The target was a transcriptional regulator of the HxlR family from Gammaproteobacteria.

Target sequence: MAKSQCSLIKNNLEKNSVHTCNAQLTSPIVAAVNMLSGKWKVVILYQLRHKTLRFGELKSVIPNISQKTLTQQLRALEENKLVTRHVYAEIPPRVEYSLTPLADKLSPTLDLLCDWGKLI

Starting nanobody binder, numbered sequentially along the chain: QVQLQESGGGLVQAGGSLRLSCATSTHSLSRYVLAWFRQAPGKEREFVAVLDGYSGSTDYANSVKNRFTISRDNAKNTVYLQMNSLKPEDTAVYYCAAYKLGPDDYDVGTTPNWGQGTQVTVSS

Backbone model:
């Protein structure tokens, strides 16, 4: 996450630190793209906007995704803190997937991306 | 087939605490959703608490929320139920149950494996 401008060194003679500059030359858009890369992650996040779904429900609303692929993508999204799964106290227990608060901030952006896709 | 052994039950005064343990034969709790149930004499077995071994997510029956805590020790493949502020109504045999996750570890089976149960008696 790029915050302060990259001034190459920190220069006020305090031997500081490696500054955020060197490690943070990654722009925010590159960081976002890296988190969302691939065919499926954006589609999965889109389907989880404002709702929770069980695995089978999520598979059913994403055409042509295999069970193996959905599993791999959900695992990656959970590792990146974009999706969470929650167990519910029922008999038998129910497990559902939802967006984390971080990913929820993408919901308006995903809507705009969908709108742009209509123009293609 | 996972095997489950409960321990830690006993007699306790109202307001007291107990910690139940469920030792499992699995090498990885992440393959299971683990639950505690209880059955009082003459009543049906009822749900108490659940823990998703994969994500660590938990949920509780309303009657025990804020008094009971389910937790785990992955190194020991053991699940716990910490019971605080116990009431006579909590008197029951407590069972550990393990629901196997589906083929891709993302759905829950319908039939659990059960432990043998451990008695908890709360006297007034």
């Amino acid at each position: 996450m790029a915050k302060s401008q990259c001034s190459l060194i920190k220069n006020n003679l305090e031997k500081n630190s490696v500054h955020t500059c060197n490690a943070q030359l990654t722009s925010p858009i590159v960081a976002a793209v890296n988190m969302l890369s691939g065919k499926w992650k954006v589609v999965i996040l889109y389907q989880l906007r404002h709702k929770t779904l069980r695995f089978g429900e999520l598979k059913s609303v994403i055409p042509n995704i295999s069970q193996k692929t959905l599993t791999q993508q959900l695992r990656a999204l959970e590792e990146n803190k974009l999706v969470t799964r929650h167990v519910y106290a029922e008999i038998p227990p129910r497990v559902e997937y939802s967006l984390t608060p971080l990913a929820d901030k993408l919901s308006p952006t995903l809507d705009l991306l969908c709108d742009w896709g209509k123009l293609i | 087939q996972v095997q489950l052994q409960e321990s830690g039950g006993g007699l306790v005064q109202a307001g007291g605490s107990l910690r139940l343990s469920c030792a499992t034969s699995t090498h990885s709790l992440s393959r299971y959703v683990l639950a505690w149930f209880r059955q009082a004499p003459g009543k049906e077995r009822e749900f108490v608490a659940v823990l998703d071994g994969y994500s660590g997510s938990t949920d509780y029956a309303n009657s025990v929320k804020n008094r009971f805590t389910i937790s785990r020790d992955n190194a020991k493949n053991t699940v716990y139920l910490q019971m605080n502020s116990l009431k006579p109504e909590d008197t029951a045999v407590y069972y550990c149950a393990a629901y196997k996750l589906g083929p891709d570890d993302y759905d829950v089976g319908t039939t659990p494996n059960w432990g043998q149960g451990t008695q908890v008696t709360v006297s007034s």

All structures and binding effects described here were computed, and none was measured.

The first mutant carried threonine in place of the binder's Ser55, in CDR2, and phenylalanine in place of Tyr106, in CDR3. Owing to these mutations, the complex was predicted to weaken. Ser55 had rested against the target's Arg85, on a strand, and Tyr106 against its Phe55, in a helix. The mutant could not be docked reliably, so neither the added methyl group nor the missing hydroxyl could be singled out. The starting design remained the incumbent, the best so far.

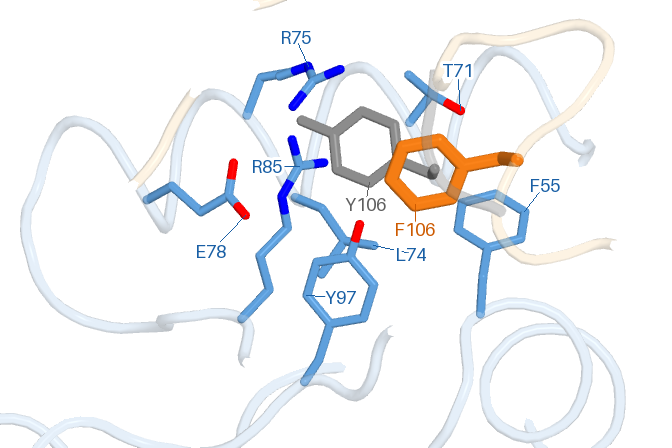
Phenylalanine in place of Tyr106 near the target's Phe55, Arg75 and Arg85, with the old side chain gray, the new one orange and target residues blue. These views use one predicted model apiece and draw its polar contacts as dashes; the text goes by what most predictions agree on, which may be fewer bonds.

Under the variant with histidine in place of Thr58 and asparagine in place of Asp104, the predicted interaction was essentially unaffected. Histidine, like threonine, only grazed the target's Val87. Asp104 had lain against the target's Thr71, whereas asparagine merely brushed Thr71 and Gln67, and the binder's Tyr106 gained contact with Arg85. The charge at position 104 seemed dispensable in this design, but neither mutation was kept.

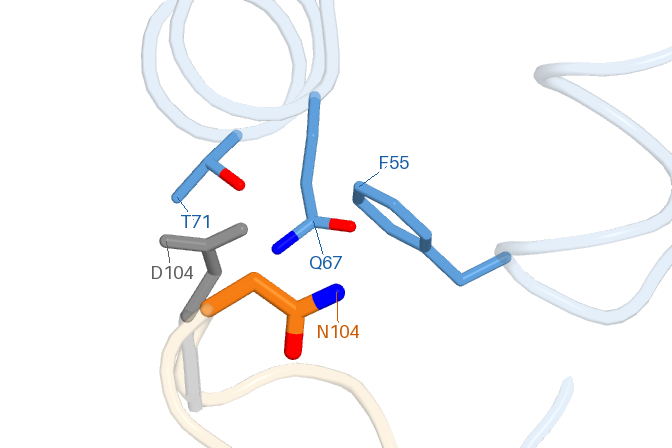
Asparagine in place of Asp104, with the target's Phe55, Gln67 and Thr71.

In silico, asparagine in place of Asp52 together with lysine in place of Ser55 lowered affinity sharply. Asp52, in CDR2, had formed a salt bridge with the target's Arg85 and touched Val87. No dependable pose emerged. Removing an acid and adding a base beside the same arginine could plausibly have turned attraction into repulsion.

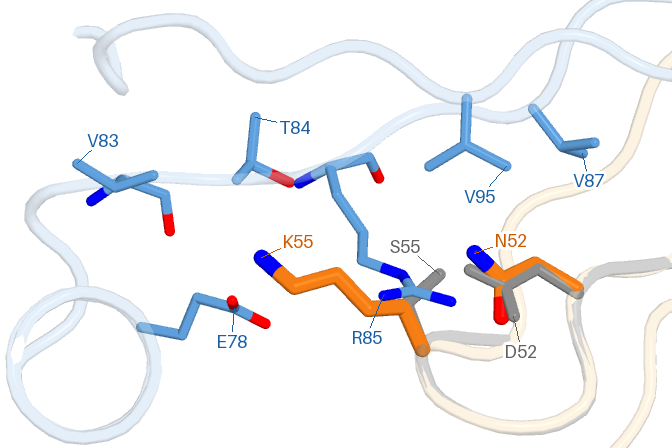
Asparagine in place of Asp52 and lysine in place of Ser55, laid onto the earlier pose near the target's Arg85 and Val87.

With aspartate in place of Ser55 and leucine in place of Val108, the modelled complex weakened greatly. An acid might have been expected to suit the target's Arg85, and a longer side chain to improve on Val108's faint contact with its Pro93 and Val95. Yet the binder's placement became uncertain, and the contacts did not explain why.

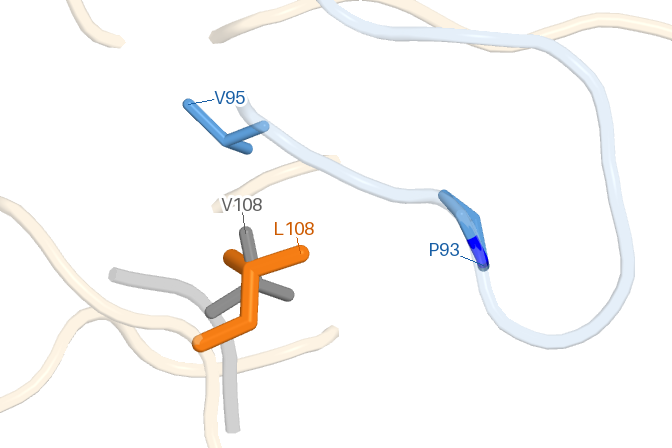
Leucine in place of Val108, with the target's Pro93 and Val95.

Under the variant with phenylalanine in place of Tyr99 and leucine in place of Tyr106, both in CDR3, predicted binding was about the same. Phenylalanine lay against the target's Pro92 and Pro93 as tyrosine had, suggesting that the ring mattered more than the hydroxyl. Leu106 gave up the contact with the target's Phe55 and found no lasting partner, so an aromatic residue there appeared unnecessary. The incumbent stood.

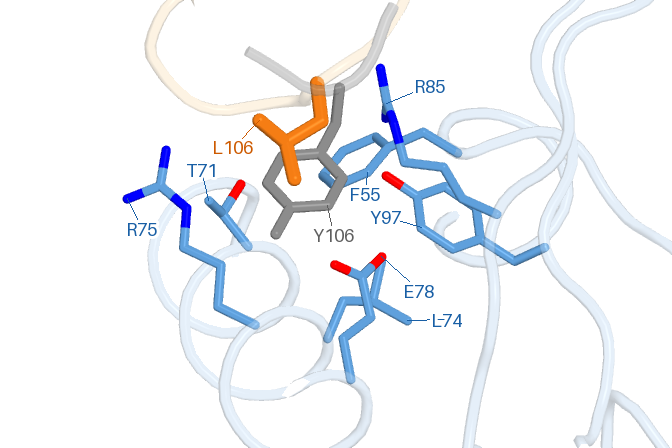
Leucine in place of Tyr106, with the target's Phe55, Arg75 and Arg85.

In silico, phenylalanine in place of Val33 and aspartate in place of Leu101 reduced affinity severely. Val33, in CDR1, had sat against the target's Pro93, while Leu101, in CDR3, had scarcely reached Arg85. The mutant had no convincing pose. The bulky ring may have crowded the proline, although the new charge could also have been responsible.

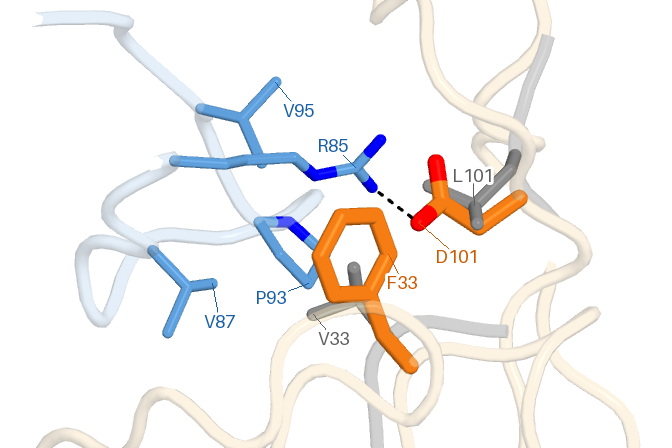
Phenylalanine in place of Val33 and aspartate in place of Leu101, with the target's Arg85, Val87, Pro93 and Val95.

Owing to tyrosine in place of Ser57 and asparagine in place of Tyr99, the complex was predicted to be much weaker. Ser57 had touched the target's His86 and made a hydrogen bond to the backbone of Val87, which a long tyrosine could hardly reproduce. Asparagine, for its part, offered no ring to the target's Pro92 and Pro93. Either loss might have accounted for the lack of a settled pose.

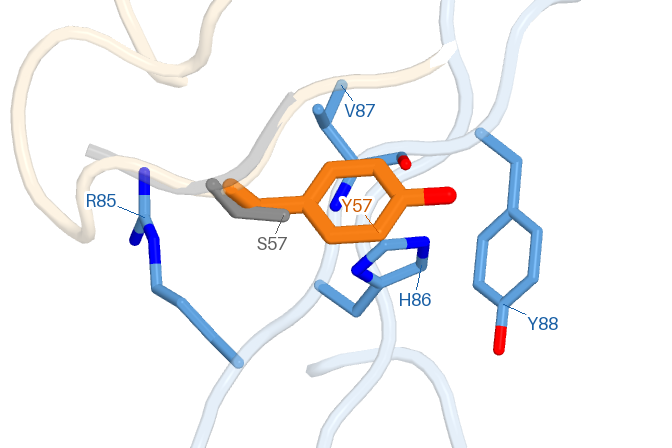
Tyrosine in place of Ser57, laid onto the earlier pose near the target's His86, Val87 and Tyr88.

Under the variant with isoleucine in place of Tyr106 and glutamate in place of Asp107, the predicted interaction was favoured. Isoleucine preserved the contact with the target's Phe55 and also reached Gln67. Glu107 lost aspartate's salt bridge to the target's Arg54 and had no consistent partner. A compact, branched hydrophobe may have fitted the helical surface better, though the two mutations were not separated. This mutant became the incumbent.

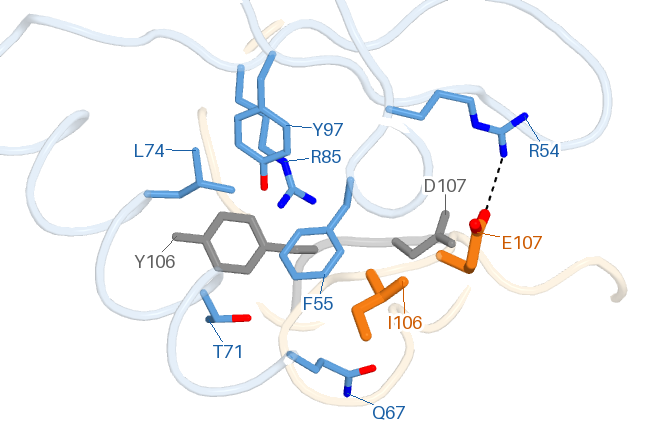
Isoleucine in place of Tyr106 and glutamate in place of Asp107, with the target's Arg54, Phe55 and Gln67.

In silico, glutamate in place of Val50 and phenylalanine in place of Tyr54, both in CDR2, cut affinity far below that of the new incumbent. Val50 had nestled among the target's Val87, Ala89 and Pro93, and Tyr54 had leaned on Arg85. No reliable pose was found. Burying a charge in that nonpolar patch seemed a likelier cause than losing a hydroxyl.

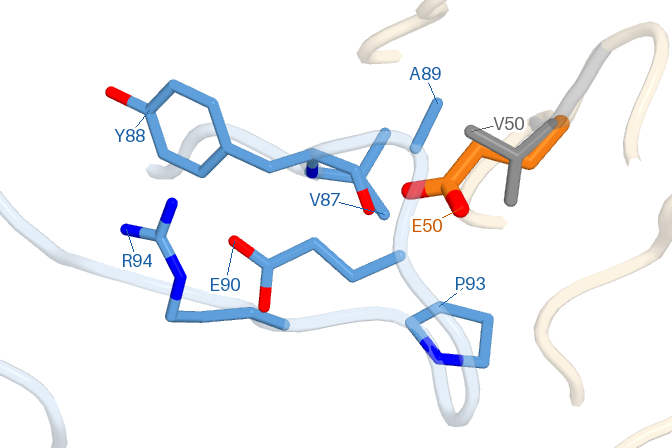
Glutamate in place of Val50, laid onto the earlier pose near the target's Val87, Ala89 and Pro93.

With glycine in place of Asp105 and aspartate in place of Val108, the computed complex weakened markedly. In the incumbent, Asp105 had formed a salt bridge with the target's Arg75, and Val108 had rested on Pro93. The mutant's position was unresolved. Glycine removed the bridging acid and may have loosened CDR3, while aspartate put a charge where a nonpolar contact had been.

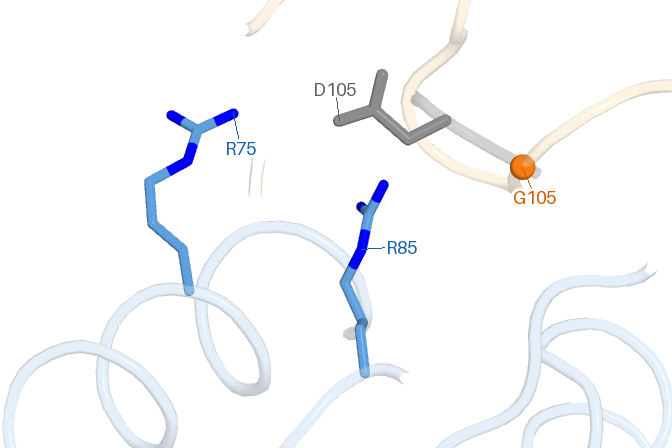
Glycine in place of Asp105, with the target's Arg75 and Arg85.

Under the variant with methionine in place of Val50 and aspartate in place of Ser55, the predicted interaction was strongly disfavoured. There was again no trustworthy pose. Methionine was nonpolar but perhaps too long for the space beside the target's Val87, Ala89 and Pro93. However, every mutant that replaced Ser55, next to the target's Arg85, had also fared poorly, so the cause remained ambiguous.

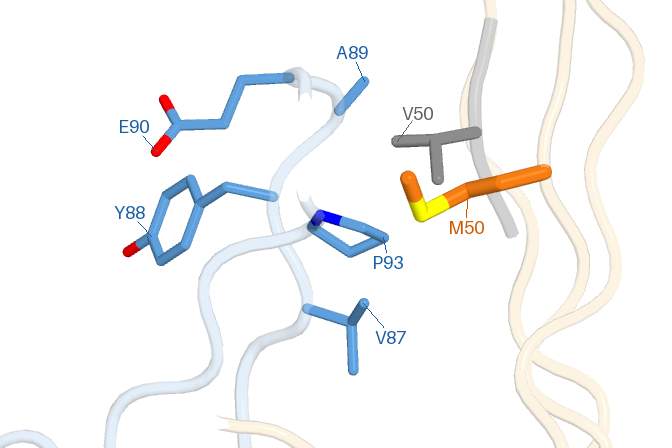
Methionine in place of Val50, with the target's Val87, Ala89 and Pro93.

In silico, glutamate in place of Asp59 and threonine in place of Asp104 lowered affinity steeply. Asp59, in CDR2, had touched the target's Tyr88 and Ala89 and made a hydrogen bond to the Ala89 backbone. Asp104, in this incumbent, had lain against the target's Gln67 and Thr71, with a hydrogen bond to Gln67. The mutant did not dock convincingly, possibly because these bonds depended on side-chain length and shape.

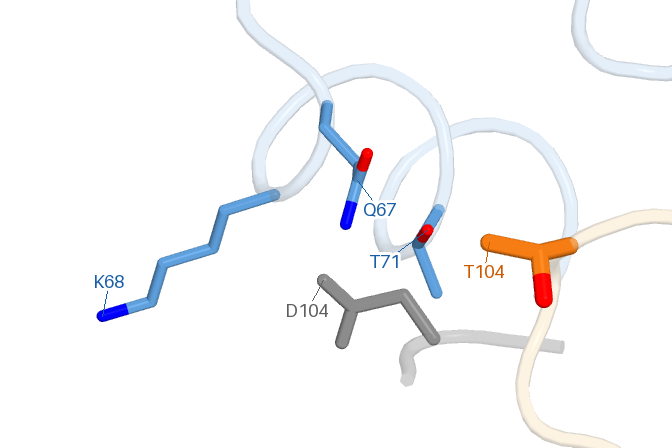
Threonine in place of Asp104, laid onto the earlier pose near the target's Gln67, Lys68 and Thr71.

Owing to isoleucine in place of Tyr99 and serine in place of Asp104, the complex was predicted to weaken greatly. No dependable pose remained. Isoleucine lacked a flat face for the target's Pro92 and Pro93, and serine may have been too short to reach Gln67. At both positions, only close shape matches, phenylalanine and asparagine respectively, had been tolerated.

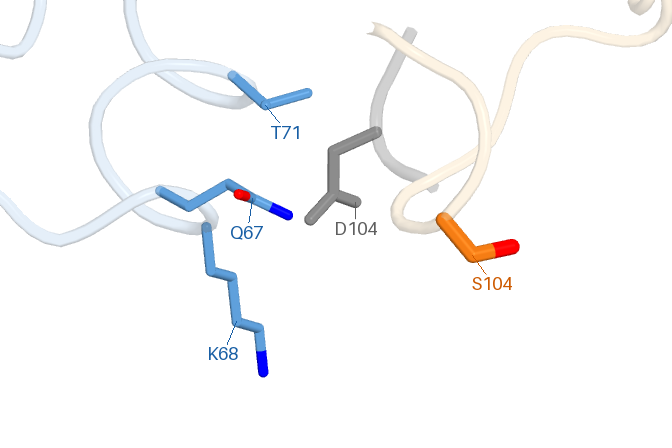
Serine in place of Asp104, laid onto the earlier pose near the target's Gln67, Lys68 and Thr71.

Under the variant with arginine in place of Tyr54 and aspartate in place of Val108, the predicted interaction was strongly favoured. Tyrosine had simply lain against the target's Arg85. Arginine formed a salt bridge with the target's Glu78 and lay along both Arg75 and Arg85, despite their like charge. Nearby acids probably offset that repulsion. Asp108 lost the contact with the target's Pro93 and gained no stable replacement.

CDR3 contacts shifted too. Asp104 gained contact with the target's Phe55 and hydrogen bonds to Thr71 and, through backbone, to Arg85, while Asp105 let go of Arg75 and Ile106 left Phe55. The new arginine seemed the likelier source of the gain, though it was not tested alone. Because Asp108 was tolerated here, the earlier setback with Gly105 more probably reflected the glycine. This mutant became the incumbent.

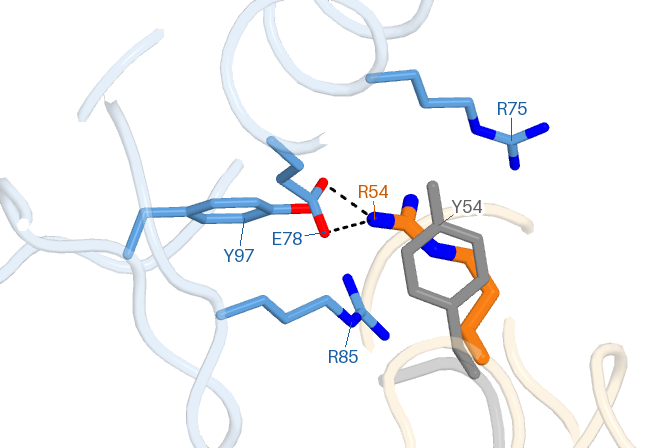
Arginine in place of Tyr54, with the target's Arg75, Glu78 and Arg85.

In silico, serine in place of the binder's Arg54 and phenylalanine in place of Tyr99 lowered affinity sharply. Serine lost the salt bridge and only skimmed the target's Glu78 and Arg85, while Phe99 retained Pro93 but not Pro92. Asp104 lost its packing against Thr71 and its backbone hydrogen bond with Arg85, and Ile106 lost a backbone hydrogen bond with the target's own Arg54. The binder's Pro103 picked up contact with Thr71. Since Phe99 had been tolerated earlier, losing the arginine was the more probable cause.

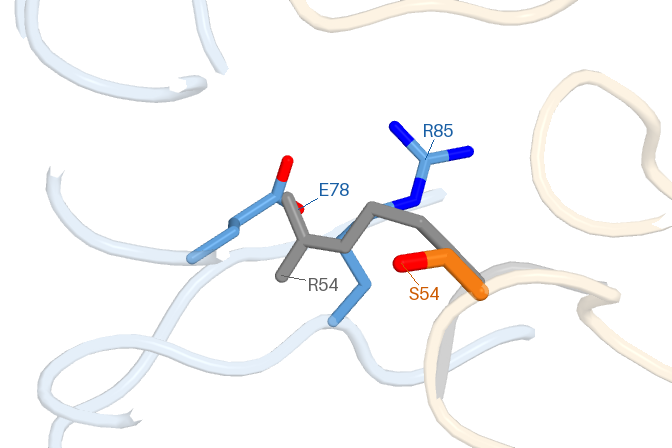
Serine in place of the binder's Arg54, with the earlier binder laid onto the new pose near the target's Glu78 and Arg85.

With threonine in place of the binder's Arg54 and valine in place of Ile106, the modelled complex weakened severely. No reliable pose was obtained. Threonine, short and neutral like serine, could not form a salt bridge with the target's Glu78. Valine may also have loosened the contact that Ile106 now made with the target's Pro93. The incumbent was retained.

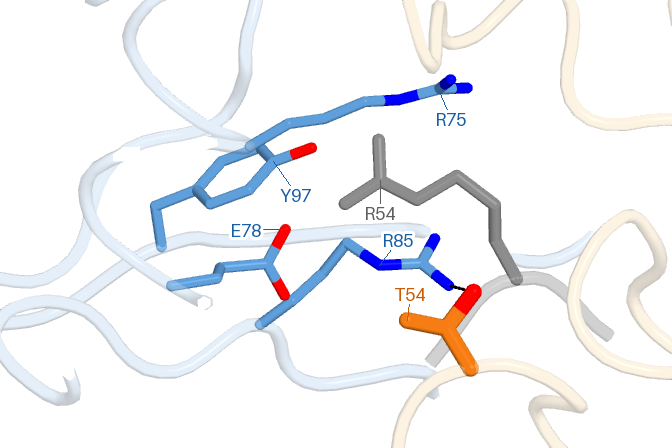
Threonine in place of the binder's Arg54, with the target's Arg75, Glu78 and Arg85.

The best design therefore carried arginine in place of Tyr54, isoleucine in place of Tyr106, glutamate in place of Asp107 and aspartate in place of Val108. Its interface was modelled with confidence, and it was predicted to bind far better than the starting nanobody.

Final sequence: QVQLQESGGGLVQAGGSLRLSCATSTHSLSRYVLAWFRQAPGKEREFVAVLDGRSGSTDYANSVKNRFTISRDNAKNTVYLQMNSLKPEDTAVYYCAAYKLGPDDIEDGTTPNWGQGTQVTVSS

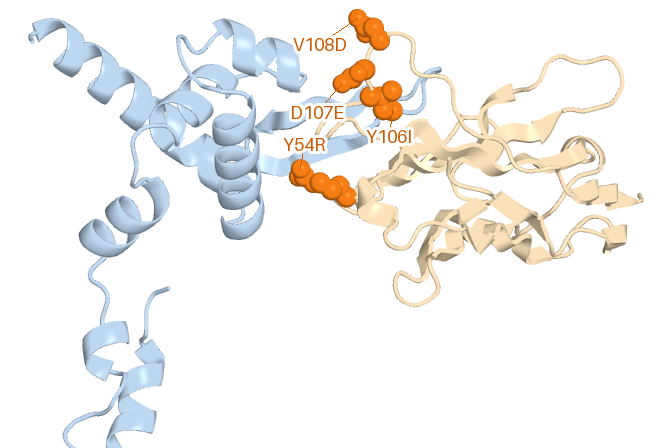
The whole final complex, with the target pale blue, the binder pale orange and the side chains that differ from the start as orange spheres.

The predictions favoured a binder that met the target's strand and loop from Val87 to Pro93 with nonpolar side chains: valines at 33 and 50, the unmutated framework residues Phe37 and Phe47 against the target's Ile91, an aromatic ring at 99 and isoleucine at 106. Short polar residues suited the strand's edge, with Ser55 beside the target's Arg85, and Ser57 and Asp59 bonding to its backbone.

On the charged surface, they favoured a long, basic side chain at binder position 54 to reach the target's Glu78, with acids for the target's arginines: Asp52 for Arg85, Asp104 for Arg75 and Asp105 for Arg54. Glu107 and Asp108 needed no persistent target contact. The changes to avoid, each seen only alongside another mutation, were bulk at 33, 50 or 57, charge at 50, replacement of Ser55, loss of the ring at 99, short neutral residues at 54 or 104, a longer acid at 59, and loss of the acid at 52 or 105.